The target was a Mor transcription activator domain-containing protein from Xanthomonadaceae.

Target sequence: MAEDTKAEELTDALRDAFAANLRTAVAGLPAHQALQLADTLCRVQLDMLAGKRVTYKASKAIDGEAIAEDWRRGKTIQEIVEQHGCSRVTAYRYHPNKRTRKNKAA

Starting minibinder sequence: SQEEKKAYYRGQLEELMRRAEAGESVAEVGEEFIEVLEQIIVFVDLNDAAESVVEMILELADIMLKAGDLSREELKLFRSVTIRVLQQ

Modelled complex:
């Protein structure tokens, strides 16, 4: 009972901070939508811990240039995720269209 | 132009919700929603904070869709936040 109250207080504080950060990131986002989104994130994390064990990937360094080259060769998102052992978000992070403007330094 | 891209993807998100209201399943609309988010991440110029929000929404939607837990209410929420990102 008391330990559950402390955990609930910490979880509530994290959710509220997350919602505040969302409102900073997205101009004009209503507070109730920010709280709903933060709550959804917390619930998904708890469901993953309670119902599924995601196998911890062995520490394989992600080679972003190799991912970018695979995009240039026309590989699909599924092939890239499988071959590099990365998430879809990571694969798109190294998409050539996202990197073209950063390679031109002064 | 970037503003044309934002308007285009905002229109696609609005059409997906009309399809859901017309009776398409949340699973089918959710898969297409994820595809729209992937294109936004690649082709739309967003500041770092806004891009992180879209990336978070994509990960949540993908996890929930694969688990069979994505609801219409959650899809509406994800769409609303994404449209607001595209308006800013």
């Amino acid at each position: 009972m008391a330990e559950d109250t402390k955990a609930e207080e910490l979880t509530d504080a994290l959710r509220d901070a997350f919602a505040a950060n969302l409102r900073t990131a997205v101009a004009g986002l209503p507070a109730h939508q920010a709280l709903q989104l933060a709550d959804t994130l917390c619930r998904v994390q708890l469901d993953m811990l309670a119902g599924k064990r995601v196998t911890y990937k062995a520490s394989k360094a992600i080679d972003g240039e190799a991912i970018a080259e695979d995009w240039r060769r026309g590989k699909t998102i599924q092939e890239i995720v499988e071959q590099h052992g990365c998430s879809r978000v990571t694969a798109y992070r190294y998409h050539p269209n996202k990197r073209t403007r950063k390679n031109k330094a002064a | 132009s970037q503003e044309e891209k934002k308007a285009y993807y905002r229109g696609q998100l609005e059409e997906l919700m009309r399809r859901a209201e017309a009776g398409e399943s949340v699973a089918e609309v959710g898969e297409e929603f994820i595809e729209v988010l992937e294109q936004i991440i690649v082709f739309v110029d967003l500041n770092d904070a806004a891009e992180s929000v879209v990336e978070m929404i994509l990960e949540l939607a993908d996890i929930m869709l694969k688990a069979g837990d994505l609801s219409r209410e959650e899809l509406k929420l994800f769409r609303s936040v994404t449209i607001r990102v595209l308006q800013q």

Nothing was measured; all structures and effects on binding were computational predictions.

The first variant carried E55T and L60R in binder helix 3, where E55 had touched target V89 and formed a salt bridge with R93, and L60 had rested on target L41 and V44. In the prediction, the pair seemed to diminish affinity, so the starting design remained the incumbent. No reliable pose emerged, perhaps because a salt bridge was removed and a charge introduced at a nonpolar patch.

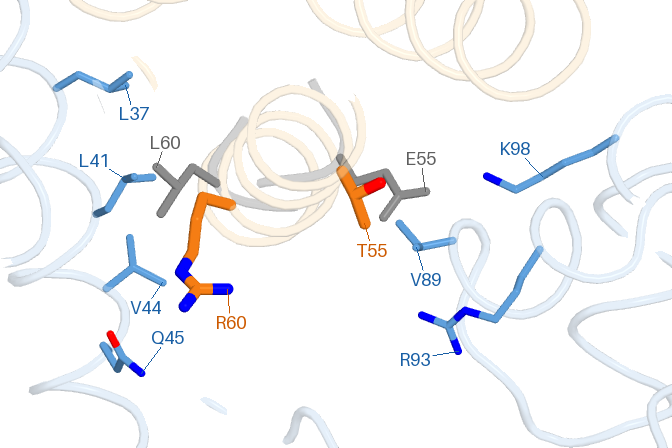
E55T and L60R near target L41, V44, V89 and R93, with old side chains gray, new ones orange and target residues blue. In every panel, a dashed line is a polar contact in that particular model; the description keeps to bonds found in a majority of the models.

E38K and V42I altered helix 2, where E38 had formed a salt bridge with target R88 and a hydrogen bond with Y92, and V42 had touched target Y92, H95 and N97. According to the model, they likely had little effect on binding, and neither was kept. The binder was repositioned and neither new residue made steady contact, leaving the tie unexplained.

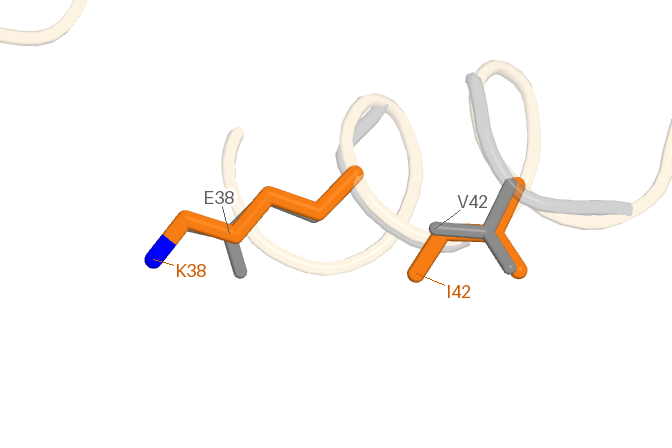
E38K and V42I, with the old binder laid onto the new pose.

E38T was next paired with I41Y, replacing the partner of target R88 and Y92 and a helix 2 isoleucine that had touched target K98. The pair left the design a stronger predicted binder and the new incumbent. T38 still touched target Y92, while Y41 reached both Y92 and K98. The larger ring may have covered more surface, although its effect was not isolated.

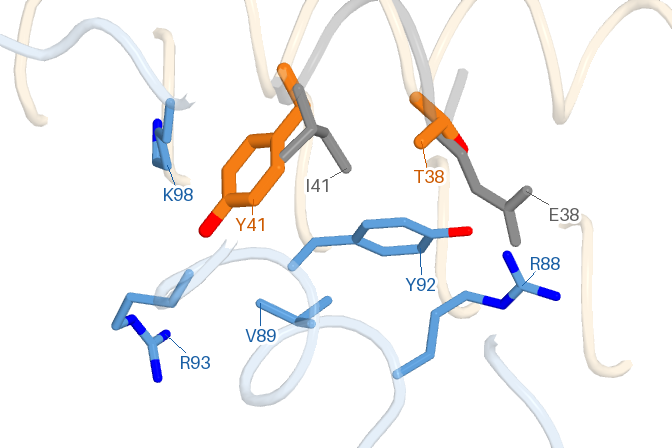
E38T and I41Y near target R88, Y92 and K98.

A49F and I63W enlarged helix 3 residues that had contacted target A25 and V44, respectively. They seemed to reduce predicted affinity sharply and were discarded. The binder could not be placed reliably, suggesting that one or both rings lacked room.

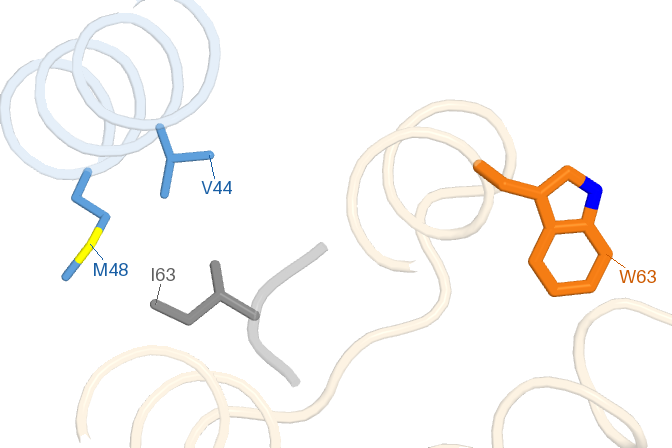
I63W laid onto the earlier pose, near target V44 and M48.

In helix 4, E74K reversed a charge that had paired with target R43, and V81T replaced a valine lying against target L37. By the model's account, binding was likely about the same, and the incumbent stood. K74 touched target T40, T81 stayed on L37, and binder F78 lost contact with T40. The salt bridge thus appeared dispensable.

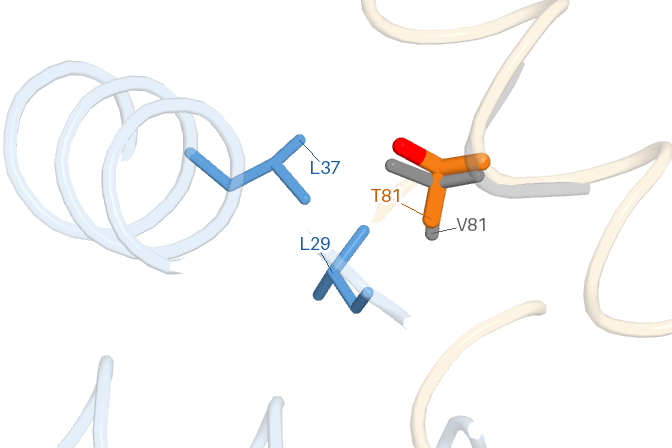
V81T near target L29 and L37.

A49G removed the methyl group facing target A25, while V81I lengthened the side chain on target L37. The result was a stronger binder in the model, and both were kept. G49 only grazed target A25, I81 reached target L29 as well as L37, and binder Q88 gained contact with target A27. Fuller nonpolar packing may have helped, even though binder F78 left target T40.

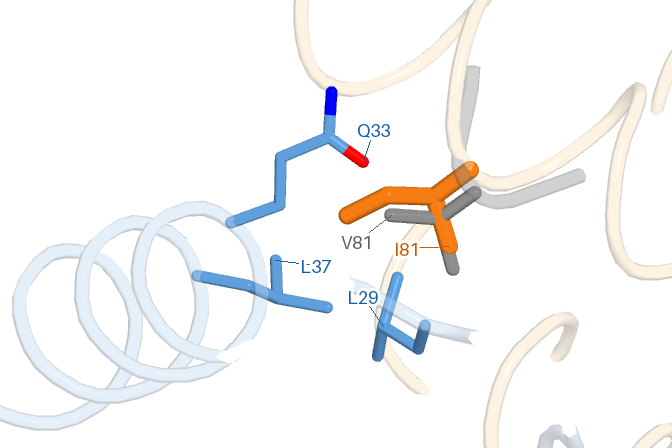
V81I near target L29, Q33 and L37.

F43N replaced a helix 2 ring touching target N97, and Q88N shortened the binder's terminal residue, which had touched target V26 and hydrogen-bonded to the A27 backbone. Computed affinity seemed to fall steeply, and neither was retained. There was no dependable pose; the smaller side chains possibly fell short of their partners.

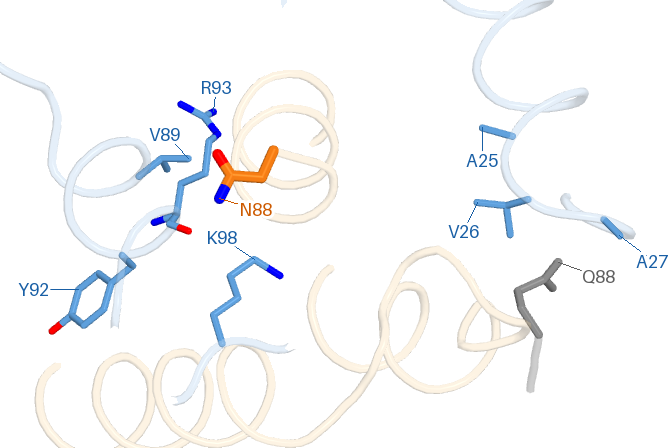
Q88N laid onto the earlier pose, near target V26 and A27.

T38E and Y41L changed two residues on target Y92, of which Y41 had also touched target R93 and K98. The model indicated that they likely weakened binding greatly, and the incumbent stayed. The pose was uncertain. Because glutamate had been accommodated in the starting design, losing the tyrosine ring was the more plausible cause.

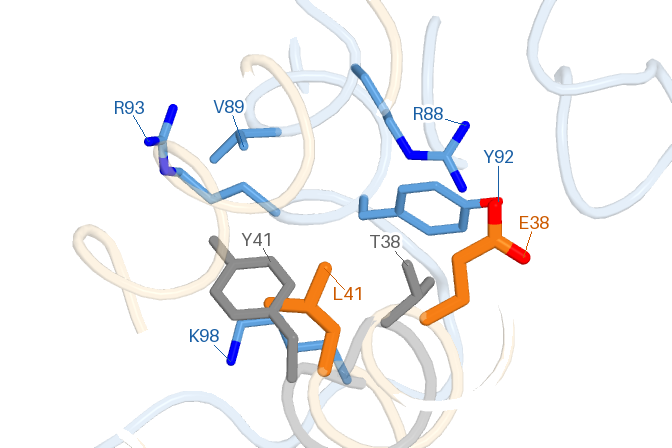
T38E and Y41L laid onto the earlier pose, near target R88, Y92 and K98.

T38W and G49D replaced the threonine on target Y92 and the glycine beside target A25. They left a far weaker predicted binder and were dropped. W38 touched target R88, V89 and Y92, and D49 touched A25, so contacts alone did not explain the decline. Pressing a charge against that alanine may have been costly.

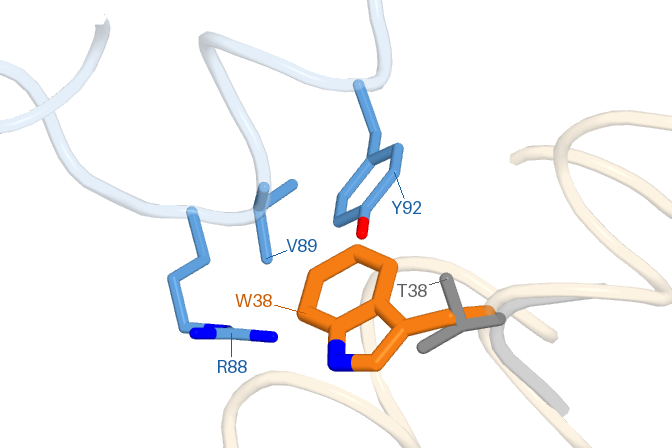
T38W near target R88, V89 and Y92.

E51Q and V53Q altered helix 3, where E51 had formed a salt bridge with target K98 and V53 had met target V26. They seemed to diminish modelled affinity severely and were rejected. No trustworthy complex emerged, consistent with losing a charge pair, a hydrophobic contact or both.

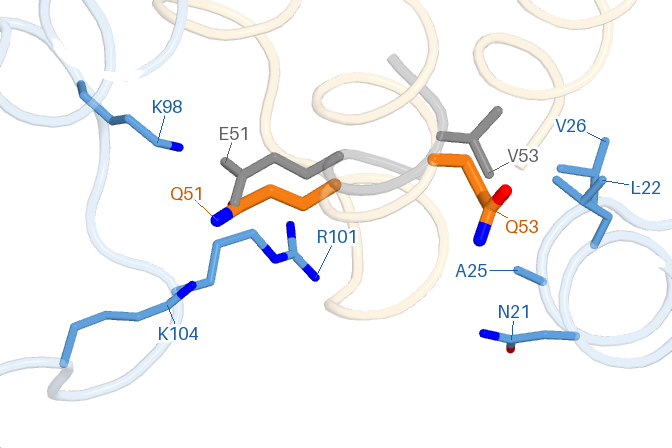
E51Q and V53Q near target L22, V26 and K98.

K66P changed a helix 3 residue without a steady target partner, and E74D shortened the acid paired with target R43. From the model's results, they likely enhanced binding, and the variant became the incumbent. P66 made no steady contact and D74 only brushed target T40, offering no direct explanation. Elsewhere, binder T38 hydrogen-bonded to target R88, and binder V42 and D45 engaged target R101, suggesting an indirect adjustment of fit.

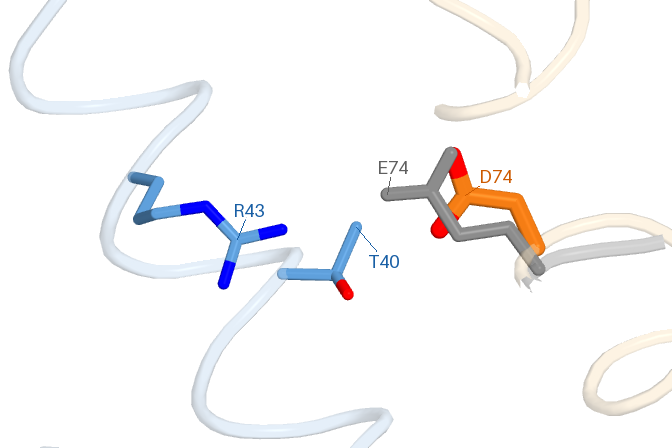
E74D near target T40 and R43.

D45E lengthened a loop residue salt-bridged to target R101, and I63L changed the branching of the side chain on target V44. They made the design a much weaker binder in the prediction and were not kept. The pose was unresolved. Both were conservative substitutions, so shape may have mattered at one or both sites.

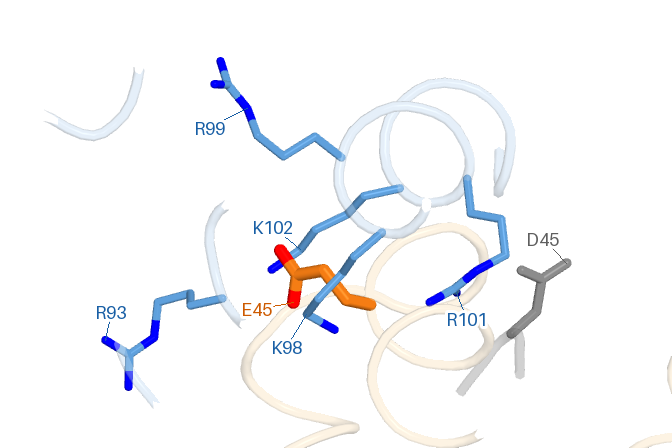
D45E laid onto the earlier pose, near target K98, R99 and R101.

F43Y added a hydroxyl to the ring on target N97, while I81R replaced the isoleucine against target L29 and L37. Predicted affinity seemed to decline, and the incumbent held. The binder adopted a different pose, with Y43 still on target N97 but R81 lacking a steady partner. Arginine probably suited the two leucines poorly.

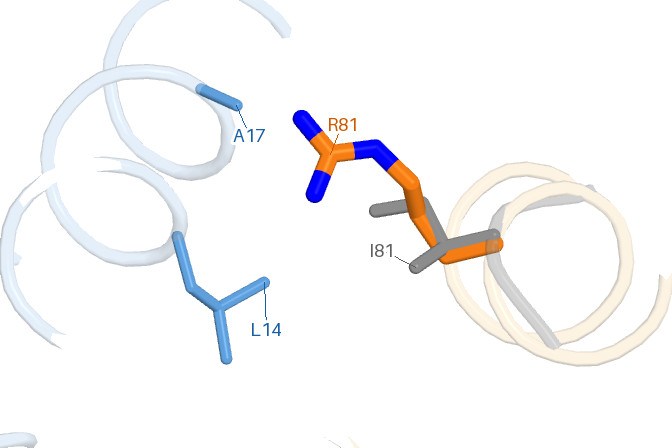
I81R near target L14 and A17, with the old binder laid onto the new pose.

E59Q and L60F changed helix 3 neighbours, the first on target V89 and the second on L41 and V44. According to the model, they likely diminished binding greatly, and both were discarded. Those contacts persisted, but binder V42 and D45 lost target R101, and binder D69 approached the like-charged target D47. The bulkier ring may have nudged the binder out of place.

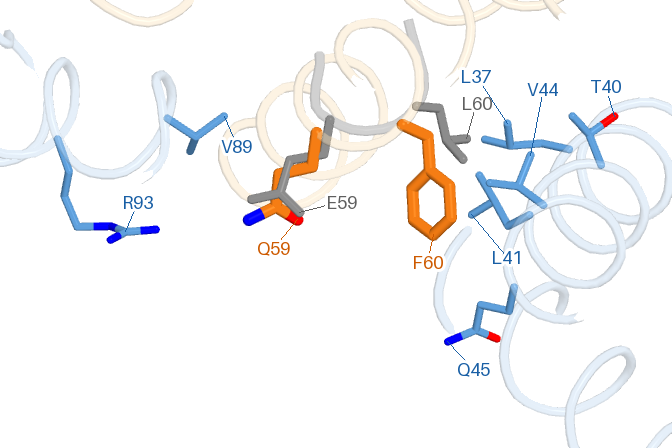
E59Q and L60F near target L41, V44 and V89.

V42A trimmed the side chain on target Y92 and H95, and E59D shortened the one on target V89. They left a far poorer predicted binder and were set aside. A42 lost target H95, D59 only skimmed target S87 and V89, and binder T38 lost its hydrogen bond to target R88. The shorter residues probably packed less fully.

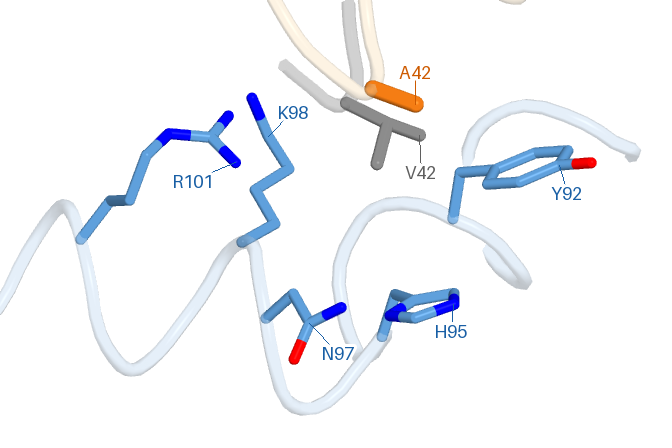
V42A near target Y92, H95 and R101.

L60T replaced the leucine on target L41 and V44, and L77Y a helix 4 leucine on target Q33, Q36 and L37. Computed affinity seemed to drop sharply, leaving the incumbent in place. T60 kept its partners, but binder Y77 and M56 both lost target L37, suggesting a loosened hydrophobic interface.

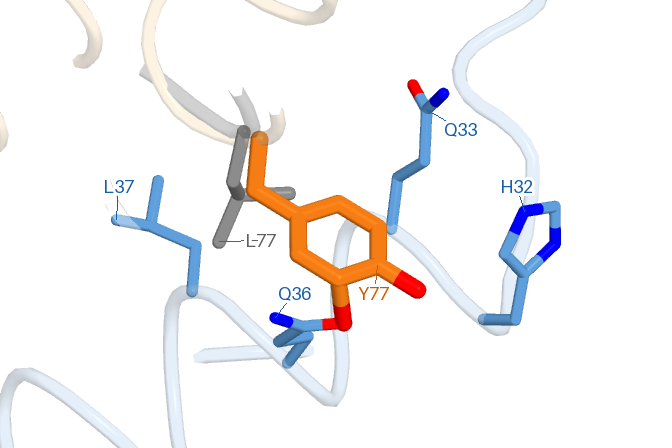
L77Y near target Q33, Q36 and L37.

D45N neutralized the partner of target R101, and L58Y enlarged a helix 3 residue that had grazed target V89. The model suggested that binding was likely much weaker, and neither was adopted. No reliable placement was found; the lost charge or the added bulk could have been responsible.

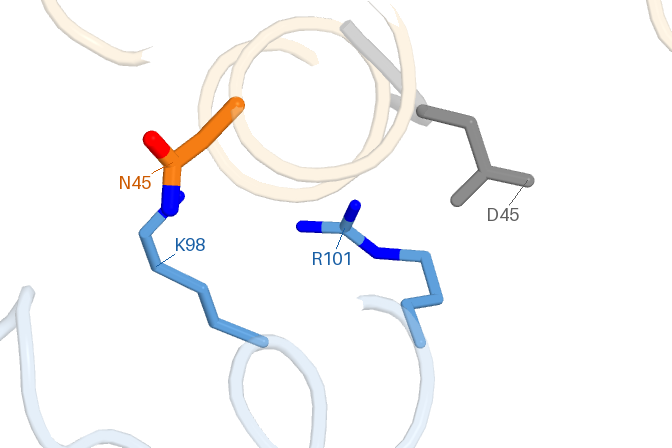
D45N laid onto the earlier pose, near target K98 and R101.

M64L replaced a helix 3 methionine on target T40 and V44, and F78W a helix 4 ring on target L37. The pair made a stronger predicted binder, which became the incumbent. L64 kept target V44, W78 only grazed L37, and binder L60 gained target T40, while binder V42 and D45 lost target R101. Repacking around L60 may have helped, but the contacts did not clearly explain the gain.

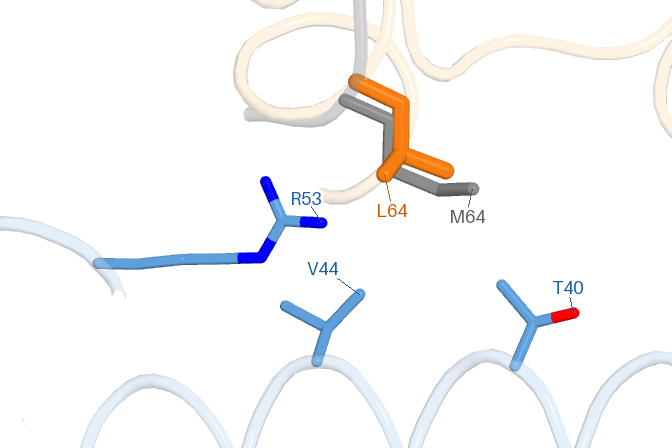
M64L near target T40, V44 and R53.

T38E and E59D replaced the threonine on target R88 and Y92 and the glutamate on target V89. They seemed to lower predicted affinity and were not kept. E38 regained its salt bridge to target R88 and hydrogen bond to Y92, and D59 still touched V89, so the contacts gave no evident reason.

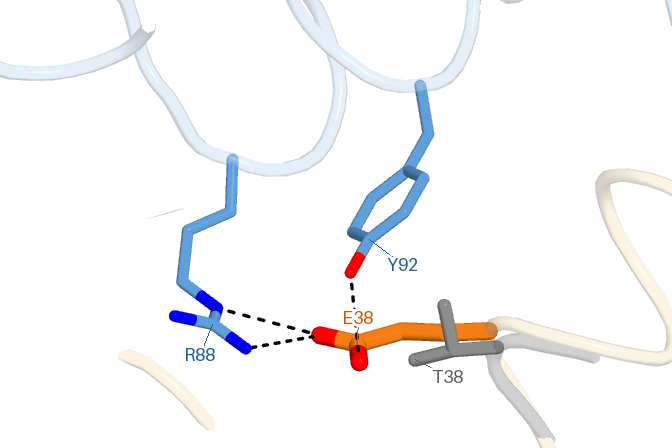
T38E near target R88 and Y92.

The best design overall carried E38T, I41Y, A49G, M64L, K66P, E74D, F78W and V81I. It had a confidently modelled interface and was predicted to bind far better than the starting design.

Final sequence: SQEEKKAYYRGQLEELMRRAEAGESVAEVGEEFIEVLTQIYVFVDLNDGAESVVEMILELADILLPAGDLSREDLKLWRSITIRVLQQ

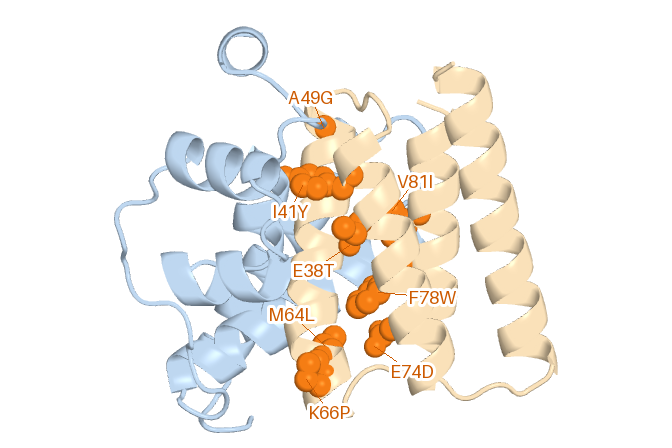
The final complex, with the target pale blue, the binder pale orange and substituted side chains as orange spheres.

The predictions favored medium-sized nonpolar side chains against the target's hydrophobic surface: binder M56, L60, I63 and L64 over target L41 and V44, binder I57, L77 and I81 on target L37, and binder V53 and V85 on target V26. Alongside these, binder R84 and Q88 hydrogen-bonded to the target backbone at G28 and A27. Around target Y92, H95 and N97, the favored binder residues were a small polar T38, aromatic Y41 and F43, and a branched V42. Binder acids E51, E55, D62 and D69 paired with target K98, R93, R88 and R53, respectively, although salt bridges from binder positions 38 and 74 were not needed.

The predictions disfavored variants that replaced binder L60 with a charged, aromatic or small polar residue, put rings at 49, 63 or 77, introduced glutamine at 51 and 53 or arginine at 81, shrank residues 41 to 43, or altered D45 or E59. Because substitutions always came in pairs, these preferences remained inferences for any single position.